Interviewer: A phenylalanine on a target strand is ringed by greasy side chains from all three loops of our nanobody. The target is the FAD-binding FR-type domain of C17H9.12c, an uncharacterized Schizosaccharomyces pombe protein.

Target sequence: EIYAPFTVNKITELTSDASLFSLVPQSPSEHLTTLEPIAKVTIRDPSMQVQRPYTPLYLDANELKFFIRKYEEGPVSSYIHSKKEGDTIELRGPFKTTKLD

Starting nanobody: EVQLVESGGRLVRTGGSLRLSCAASGDISDVMLMGWFRQAPGKEREVVAEILLKLGETWHADFVKGRFTISRDNAKNTVYLQMNSLKPEDTAVYYCAAVELGRDNDLDYHWGQGTQVTVSS

Predicted structure:
């Protein structure tokens, strides 16, 4: 399992605390060909020892999209929300979850 | 609490048109996206089209581009799938889905019961 760099292609504000992040890989990656409905990817702050799983949307062929609400107590969600279009975010996965509720 | 009711599926001829409707009710304040999926016998469920509720931005699968259009009626919390130039390959149960963003940034999918579309030659 290796973290791969993705570029923040587009950020769309949906609410005051939730945005849609569109990420594209910086090099060709198997991550974009996996469209499993229960799959998750892990996002990290590379300067920290923190990481969180997030579920991507069903995607077109070139982008992973994530709805992410910012939590003041959530270091990874805050890290993601500190980014601007063109910035790098590292992802790894996908991996299956044990349940889908 | 999100509830989805689909309607509009029926038998149509090849080349025909059909509009599916999906009415959403309940607490939809955290529903970020709605979409249409389909499942033909013996196949996996696949995404057909999606729409972001706040901005109206849409996506369509390549196999339906130019033929199907997702849209919404903001006043009624209803999304539509306009299906034109129907082919026998489009025969499937069509499901409406709503994607709710949960408190932990998990996605909760809500599904309707499905509506059958059958395209005959």
């Amino acid at each position: 399992e290796i973290y791969a760099p993705f570029t923040v292609n587009k950020i769309t504000e949906l609410t005051s605390d939730a945005s849609l992040f569109s990420l594209v890989p910086q090099s060709p990656s198997e991550h974009l060909t996996t469209l499993e409905p229960i799959a998750k990817v892990t996002i990290r702050d590379p300067s920290m020892q923190v990481q969180r799983p997030y579920t991507p949307l069903y995607l077109d062929a070139n982008e992973l999209k994530f709805f992410i609400r910012k939590y003041e107590e959530g270091p990874v969600s805050s890290y993601i929300h500190s980014k601007k279009e063109g910035d790098t975010i590292e992802l790894r996965g996908p991996f299956k979850t044990t349940k889908l509720d | 609490e999100v509830q989805l009711v689909e309607s509009g599926g029926r038998l149509v001829r090849t080349g025909g048109s059909l509009r599916l409707s999906c009415a959403a009710s309940g607490d939809i304040s955290d529903v970020m996206l709605m979409g249409w999926f389909r499942q033909a016998p013996g196949k996996e469920r696949e995404v057909v089209a999606e729409i972001l509720l706040k901005l109206g931005e849409t996506w369509h699968a390549d196999f339906v581009k130019g033929r199907f259009t997702i849209s919404r009626d903001n006043a009624k919390n209803t999304v539509y799938l306009q299906m034109n130039s129907l082919k026998p390959e489009d025969t499937a149960v069509y499901y409406c889905a709503a994607v709710e963003l949960g408190r932990d940034n998990d996605l909760d999918y809500h599904w309707g019961q499905g509506t059958q579309v059958t395209v005959s030659s």

How do they meet?

Designer: Every structure and binding effect here is computed, not measured in a laboratory. Numbering runs sequentially along each chain. That phenylalanine is target F67, covered by binder M32, L33, L52, L101 and L107. Binder D30 and D106 form salt bridges with target R69 and K40, respectively. Each step makes a swap in the reference, our best design so far.

Interviewer: Does V99G raise, lower or preserve binding?

Designer: It preserves predicted binding. In CDR3, valine only grazes target L57, and glycine has no steady contact. The pose shifts, trading some contacts for others, including a salt bridge from binder E57 to target K65. V99 stays.

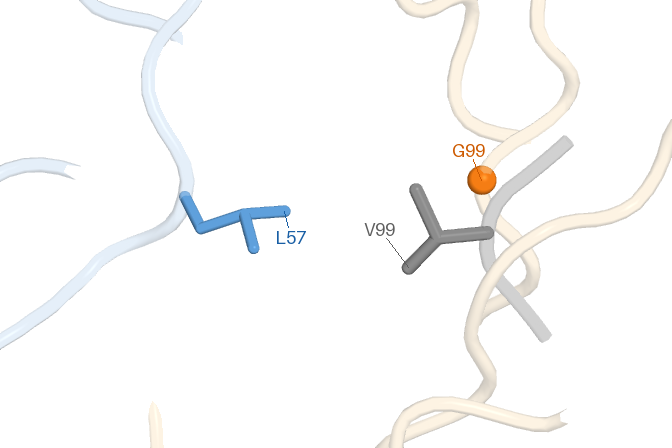
V99G beside target L57, with the old side chain gray, the new orange and target residues blue. Only one of the repeated predictions is pictured each time, with dashes for its possible hydrogen bonds; some don't hold up in repeat predictions, and the text doesn't count them.

Interviewer: Does M32D cost us anything?

Designer: No cost; modelled binding holds. This CDR1 position still meets target F67, but the pose shifts: binder L33 and L52 leave that ring, while CDR2 gains contacts with target L14, perhaps compensating. M32 stays.

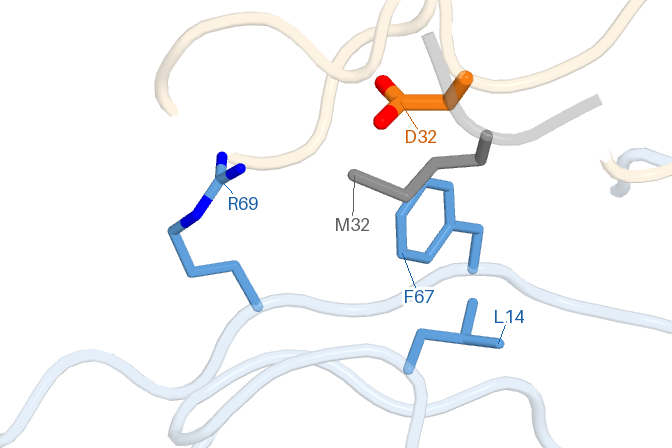
M32D with target L14, F67 and R69.

Interviewer: Is R103M worse than the reference?

Designer: No, they're predicted to be comparable. Either CDR3 side chain merely brushes target Y71, so the charge seems dispensable. The reference is unchanged.

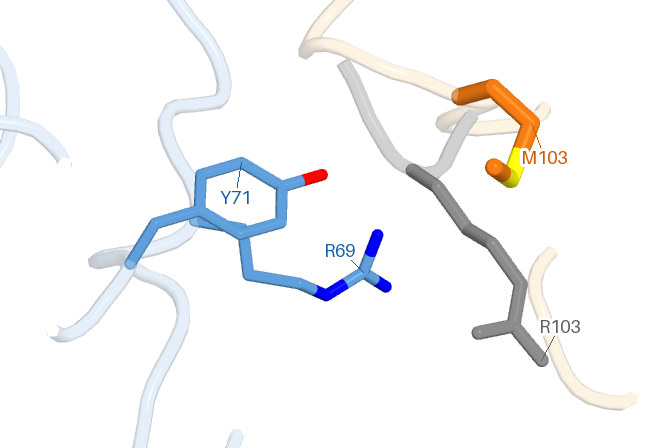
R103M with target R69 and Y71.

Interviewer: Does D104F improve binding?

Designer: No, it's computed as roughly neutral. This CDR3 position keeps its backbone hydrogen bond to target Y71 and loses the one to R52. The ring finds no packing partner, and D104 stays.

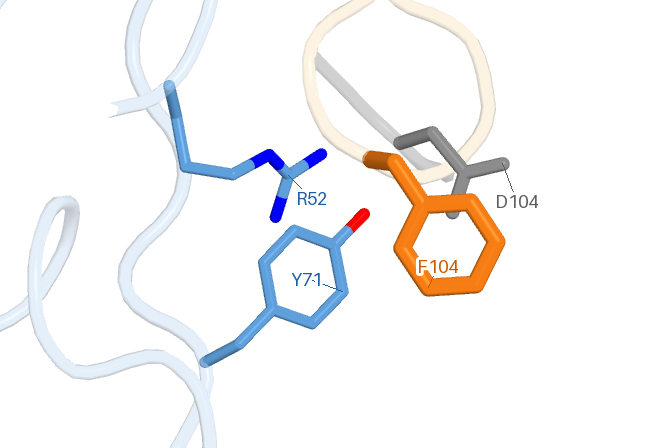
D104F with target R52 and Y71.

Interviewer: Does L55T make the binder stickier?

Designer: Yes, predicted stickier, and it becomes the reference. In CDR2, leucine rests against target T12 and L14, whereas threonine only skims them and E13. A small polar residue may suit this edge, but the contacts don't explain the gain.

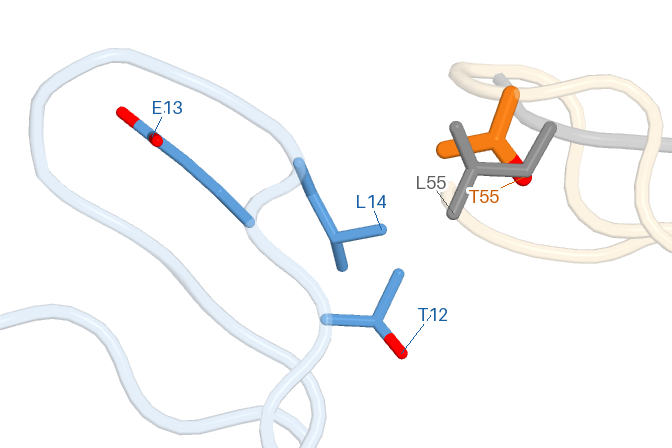
L55T with target T12, E13 and L14.

Interviewer: What does G102R do to binding?

Designer: It raises predicted binding and is carried forward. Glycine in CDR3 lightly touches target R69 and Y71; arginine just grazes R69. However, binder D104 and D106 gain hydrogen bonds to target R52 and T55, respectively. Replacing flexible glycine may steady the loop.

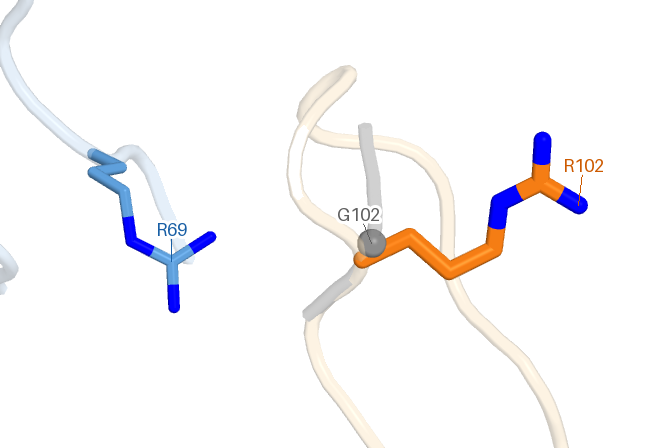
G102R with target R69.

Interviewer: Is there a cost to N105M?

Designer: Yes, a large predicted loss, so N105 stays. This CDR3 asparagine nestles against target Y54, I68 and R69 and hydrogen-bonds to the R69 backbone. Methionine gives all that up and lies against target R52. The niche probably needs a compact polar group.

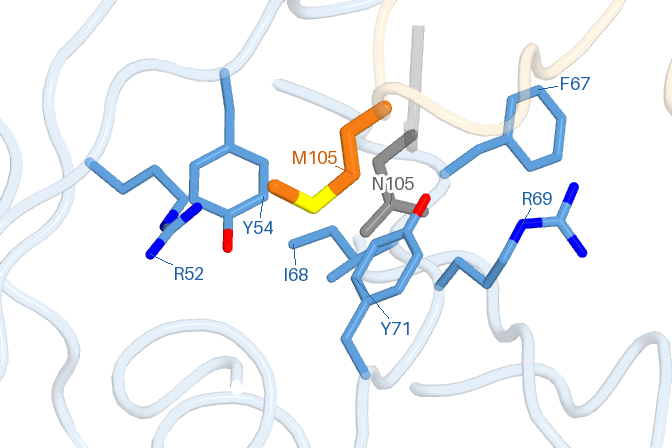
N105M with target R52, Y54, I68 and R69.

Interviewer: Is Y109W worse than the reference?

Designer: No, it's predicted to be better, and becomes the reference. Tyrosine in CDR3 hardly reaches target P56, L57 and Y58. Tryptophan presses against L57 and Y58, and binder framework residue F37 also meets Y58. The larger ring plausibly covers this hydrophobic patch more fully.

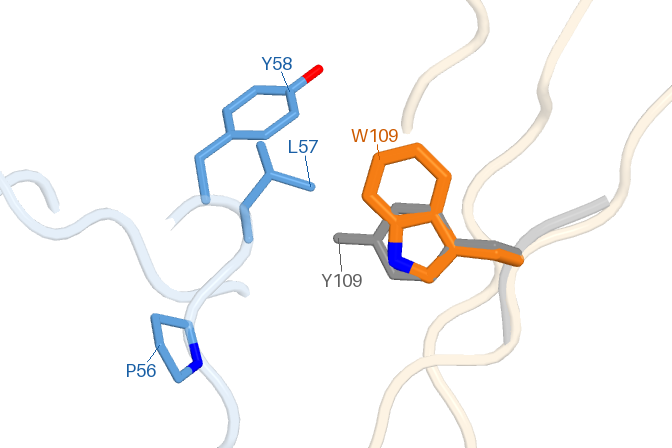
Y109W with target P56, L57 and Y58.

Interviewer: Does M32L improve binding?

Designer: No, modelled binding worsens, so M32 stays. Both side chains contact target L14 and F67, but binder F37 loses target Y58. Branched leucine may fit less easily than flexible methionine.

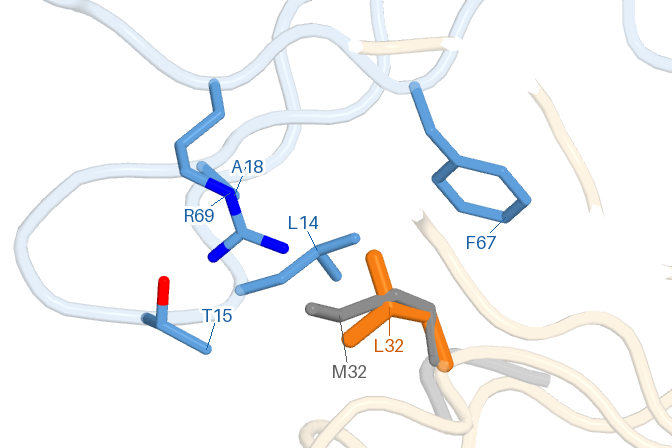
M32L with target L14, F67 and their neighbours.

Interviewer: Does L101F make it stickier?

Designer: No, far less sticky in the prediction. In CDR3, leucine lies against target F67 and R69, with a backbone hydrogen bond to R69. Phenylalanine adds target I68 but loses that bond, and binder F37 and W109 leave target Y58. Its bulk may displace the loop. L101 stays.

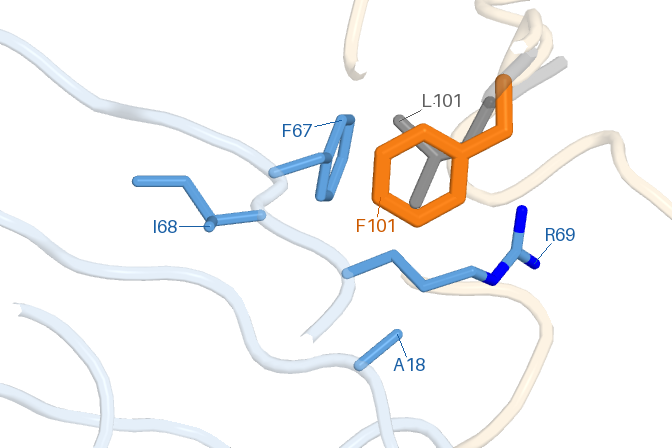
L101F with target A18, F67, I68 and R69.

Interviewer: Does R103L raise, lower or preserve binding?

Designer: It preserves computed binding. Binder R103 now hydrogen-bonds to target Y71 through its backbone, which leucine does too. The reference stands.

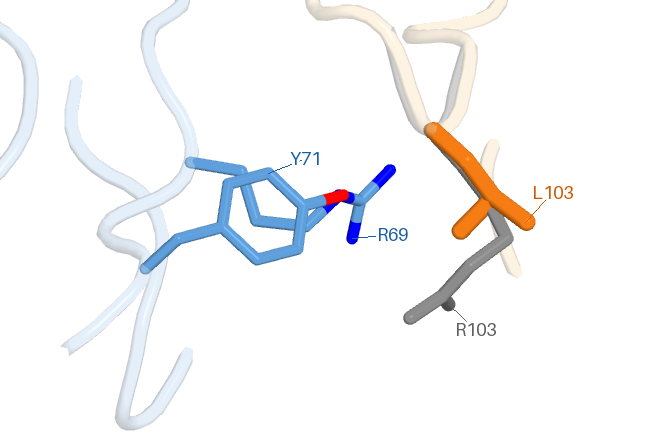
R103L with target R69 and Y71.

Interviewer: Does L101Y cost us anything?

Designer: Yes, predicted binding falls sharply, so L101 stays. Tyrosine still contacts target F67 and R69, but trades the backbone bond to R69 for a hydrogen bond to target Y71. The pose shifts and binder D30 loses its salt bridge, again suggesting crowding.

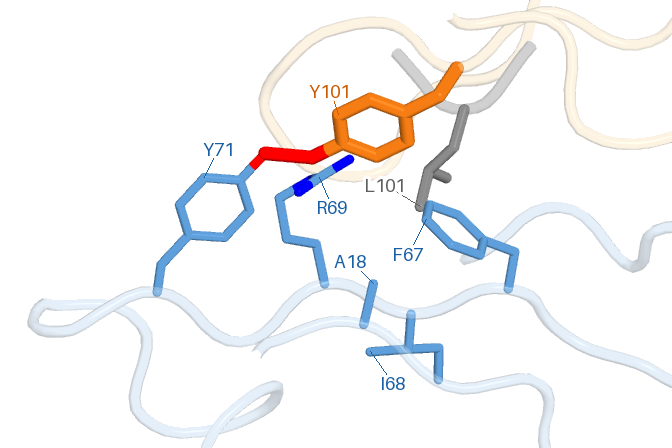
L101Y with target F67, R69 and Y71.

Interviewer: Is K54I worse than the reference?

Designer: Yes, predicted worse, so K54 stays. This CDR2 lysine lies along target L14 and T15. Isoleucine keeps only L14, and binder F37 loses target Y58. Reach may matter more here than greasiness.

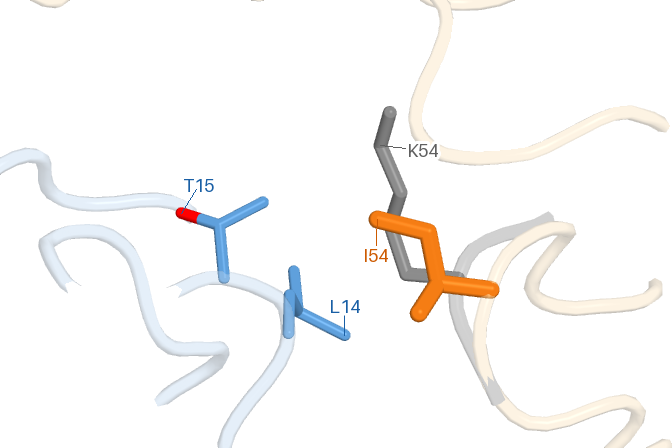
K54I with target L14 and T15.

Interviewer: Does R103W improve binding?

Designer: No, it's roughly neutral in the model, and R103 stays. The backbone bond to target Y71 persists, and the big ring adds no contact. As with methionine and leucine, the side chain seems to matter little.

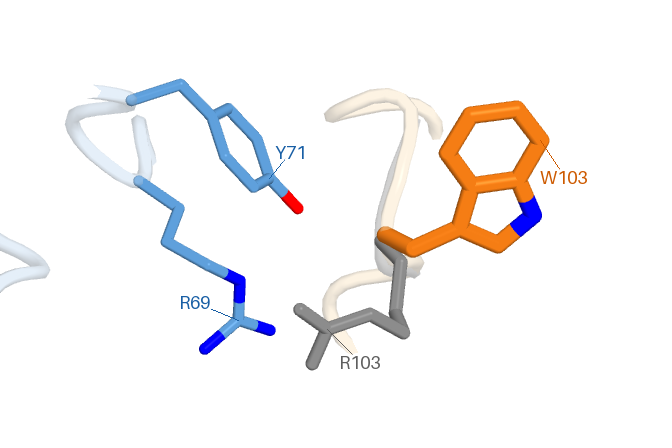
R103W with target R69 and Y71.

Interviewer: Is the binder stickier with L107Q?

Designer: No, it's expected to be less sticky, so L107 stays. This CDR3 leucine sits against target L57 and F67. Glutamine instead hydrogen-bonds to the backbone of target T55, apparently too little to repay the lost hydrophobic packing.

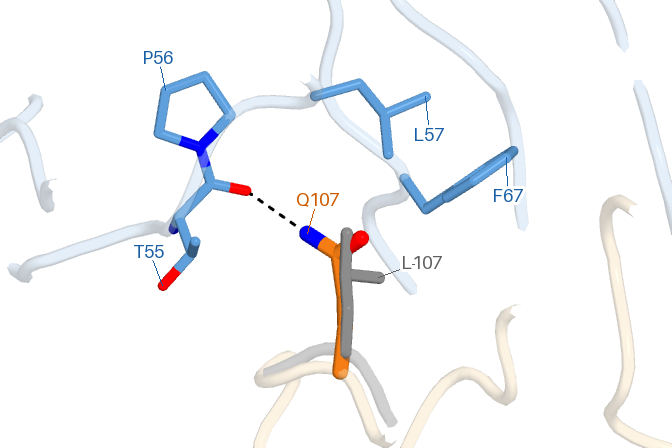
L107Q with target T55, P56, L57 and F67.

Interviewer: How does L101K affect binding?

Designer: It greatly lowers predicted binding, and L101 stays. No reliable pose emerges, so the new contacts are unknown. Leucine covers target F67 and R69, and a positive charge there could plausibly be hard to bury and repel the arginine.

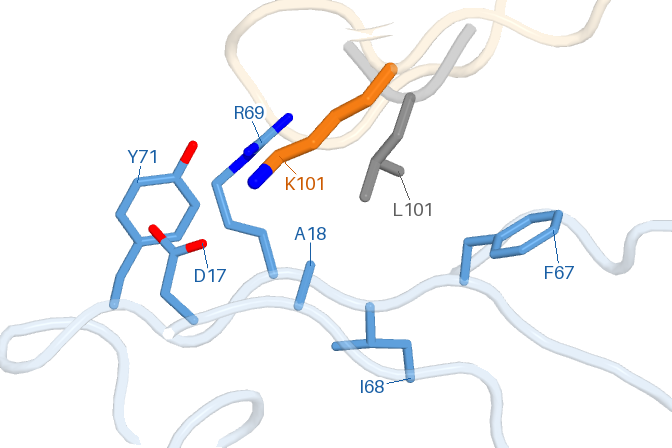
L101K laid onto the reference pose, with target D17, F67 and R69.

Interviewer: Does M32I cost us anything?

Designer: Yes, a great deal of predicted binding. Isoleucine retains target F67 but loses L14; binder E50 also loses target Y58, and binder K54 loses target T15. Branching near the backbone may distort the fit. Length alone seems insufficient as an explanation, since short aspartate is tolerated in the starting design, with a shifted pose.

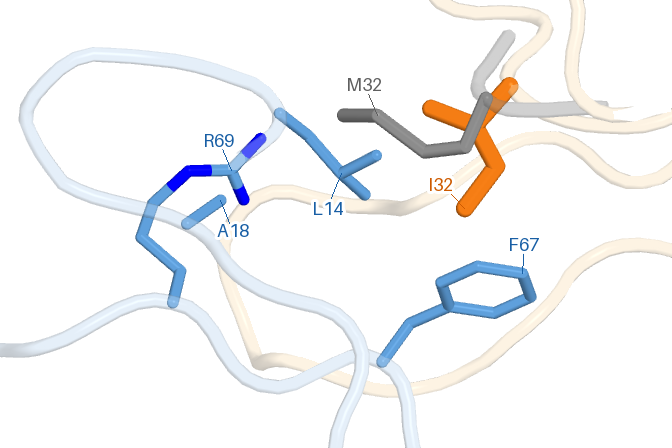
M32I with target L14, A18, F67 and R69.

Interviewer: Which design comes out best overall?

Designer: L55T+G102R+Y109W, predicted to bind far better than the start, with a confidently modelled interface.

Its sequence: EVQLVESGGRLVRTGGSLRLSCAASGDISDVMLMGWFRQAPGKEREVVAEILLKTGETWHADFVKGRFTISRDNAKNTVYLQMNSLKPEDTAVYYCAAVELRRDNDLDWHWGQGTQVTVSS

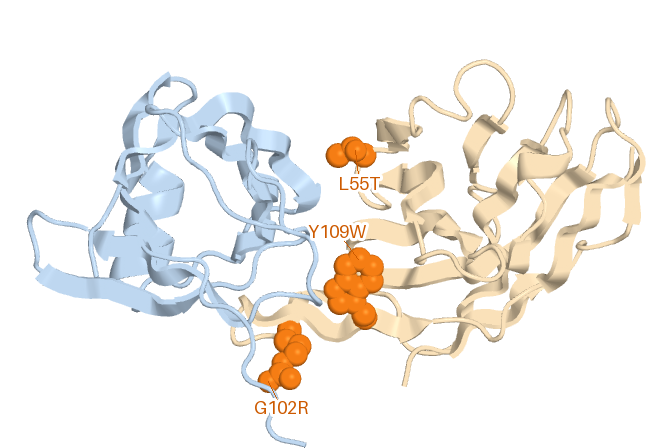
The final complex, with the target pale blue, the binder pale orange and the L55T+G102R+Y109W side chains as orange spheres.

Interviewer: What does this target want from a binder?

Designer: The predictions favor a closely fitted hydrophobic cover over target F67, made by binder M32, L33, L52, V99, L101 and L107. Next to it, they favor a large aromatic at binder 109 against target L57 and Y58, with binder F37 and E50 also meeting Y58.

Polar contacts complete the modelled interface. Binder N105 bonds to the backbone of target R69, while binder D30, E57 and D106 pair with target R69, K10 and K40, though no swap tests those salt bridges directly. Elsewhere on the binder, the predictions prefer long lysine at 54, threonine over leucine at 55, and arginine over glycine at 102. Position 103 works through its backbone and tolerates every replacement tried.

They argue against aromatics or lysine at 101, methionine at 105, glutamine at 107, isoleucine at 54, and leucine or isoleucine at 32. Around target F67, being hydrophobic appears insufficient unless the shape also fits.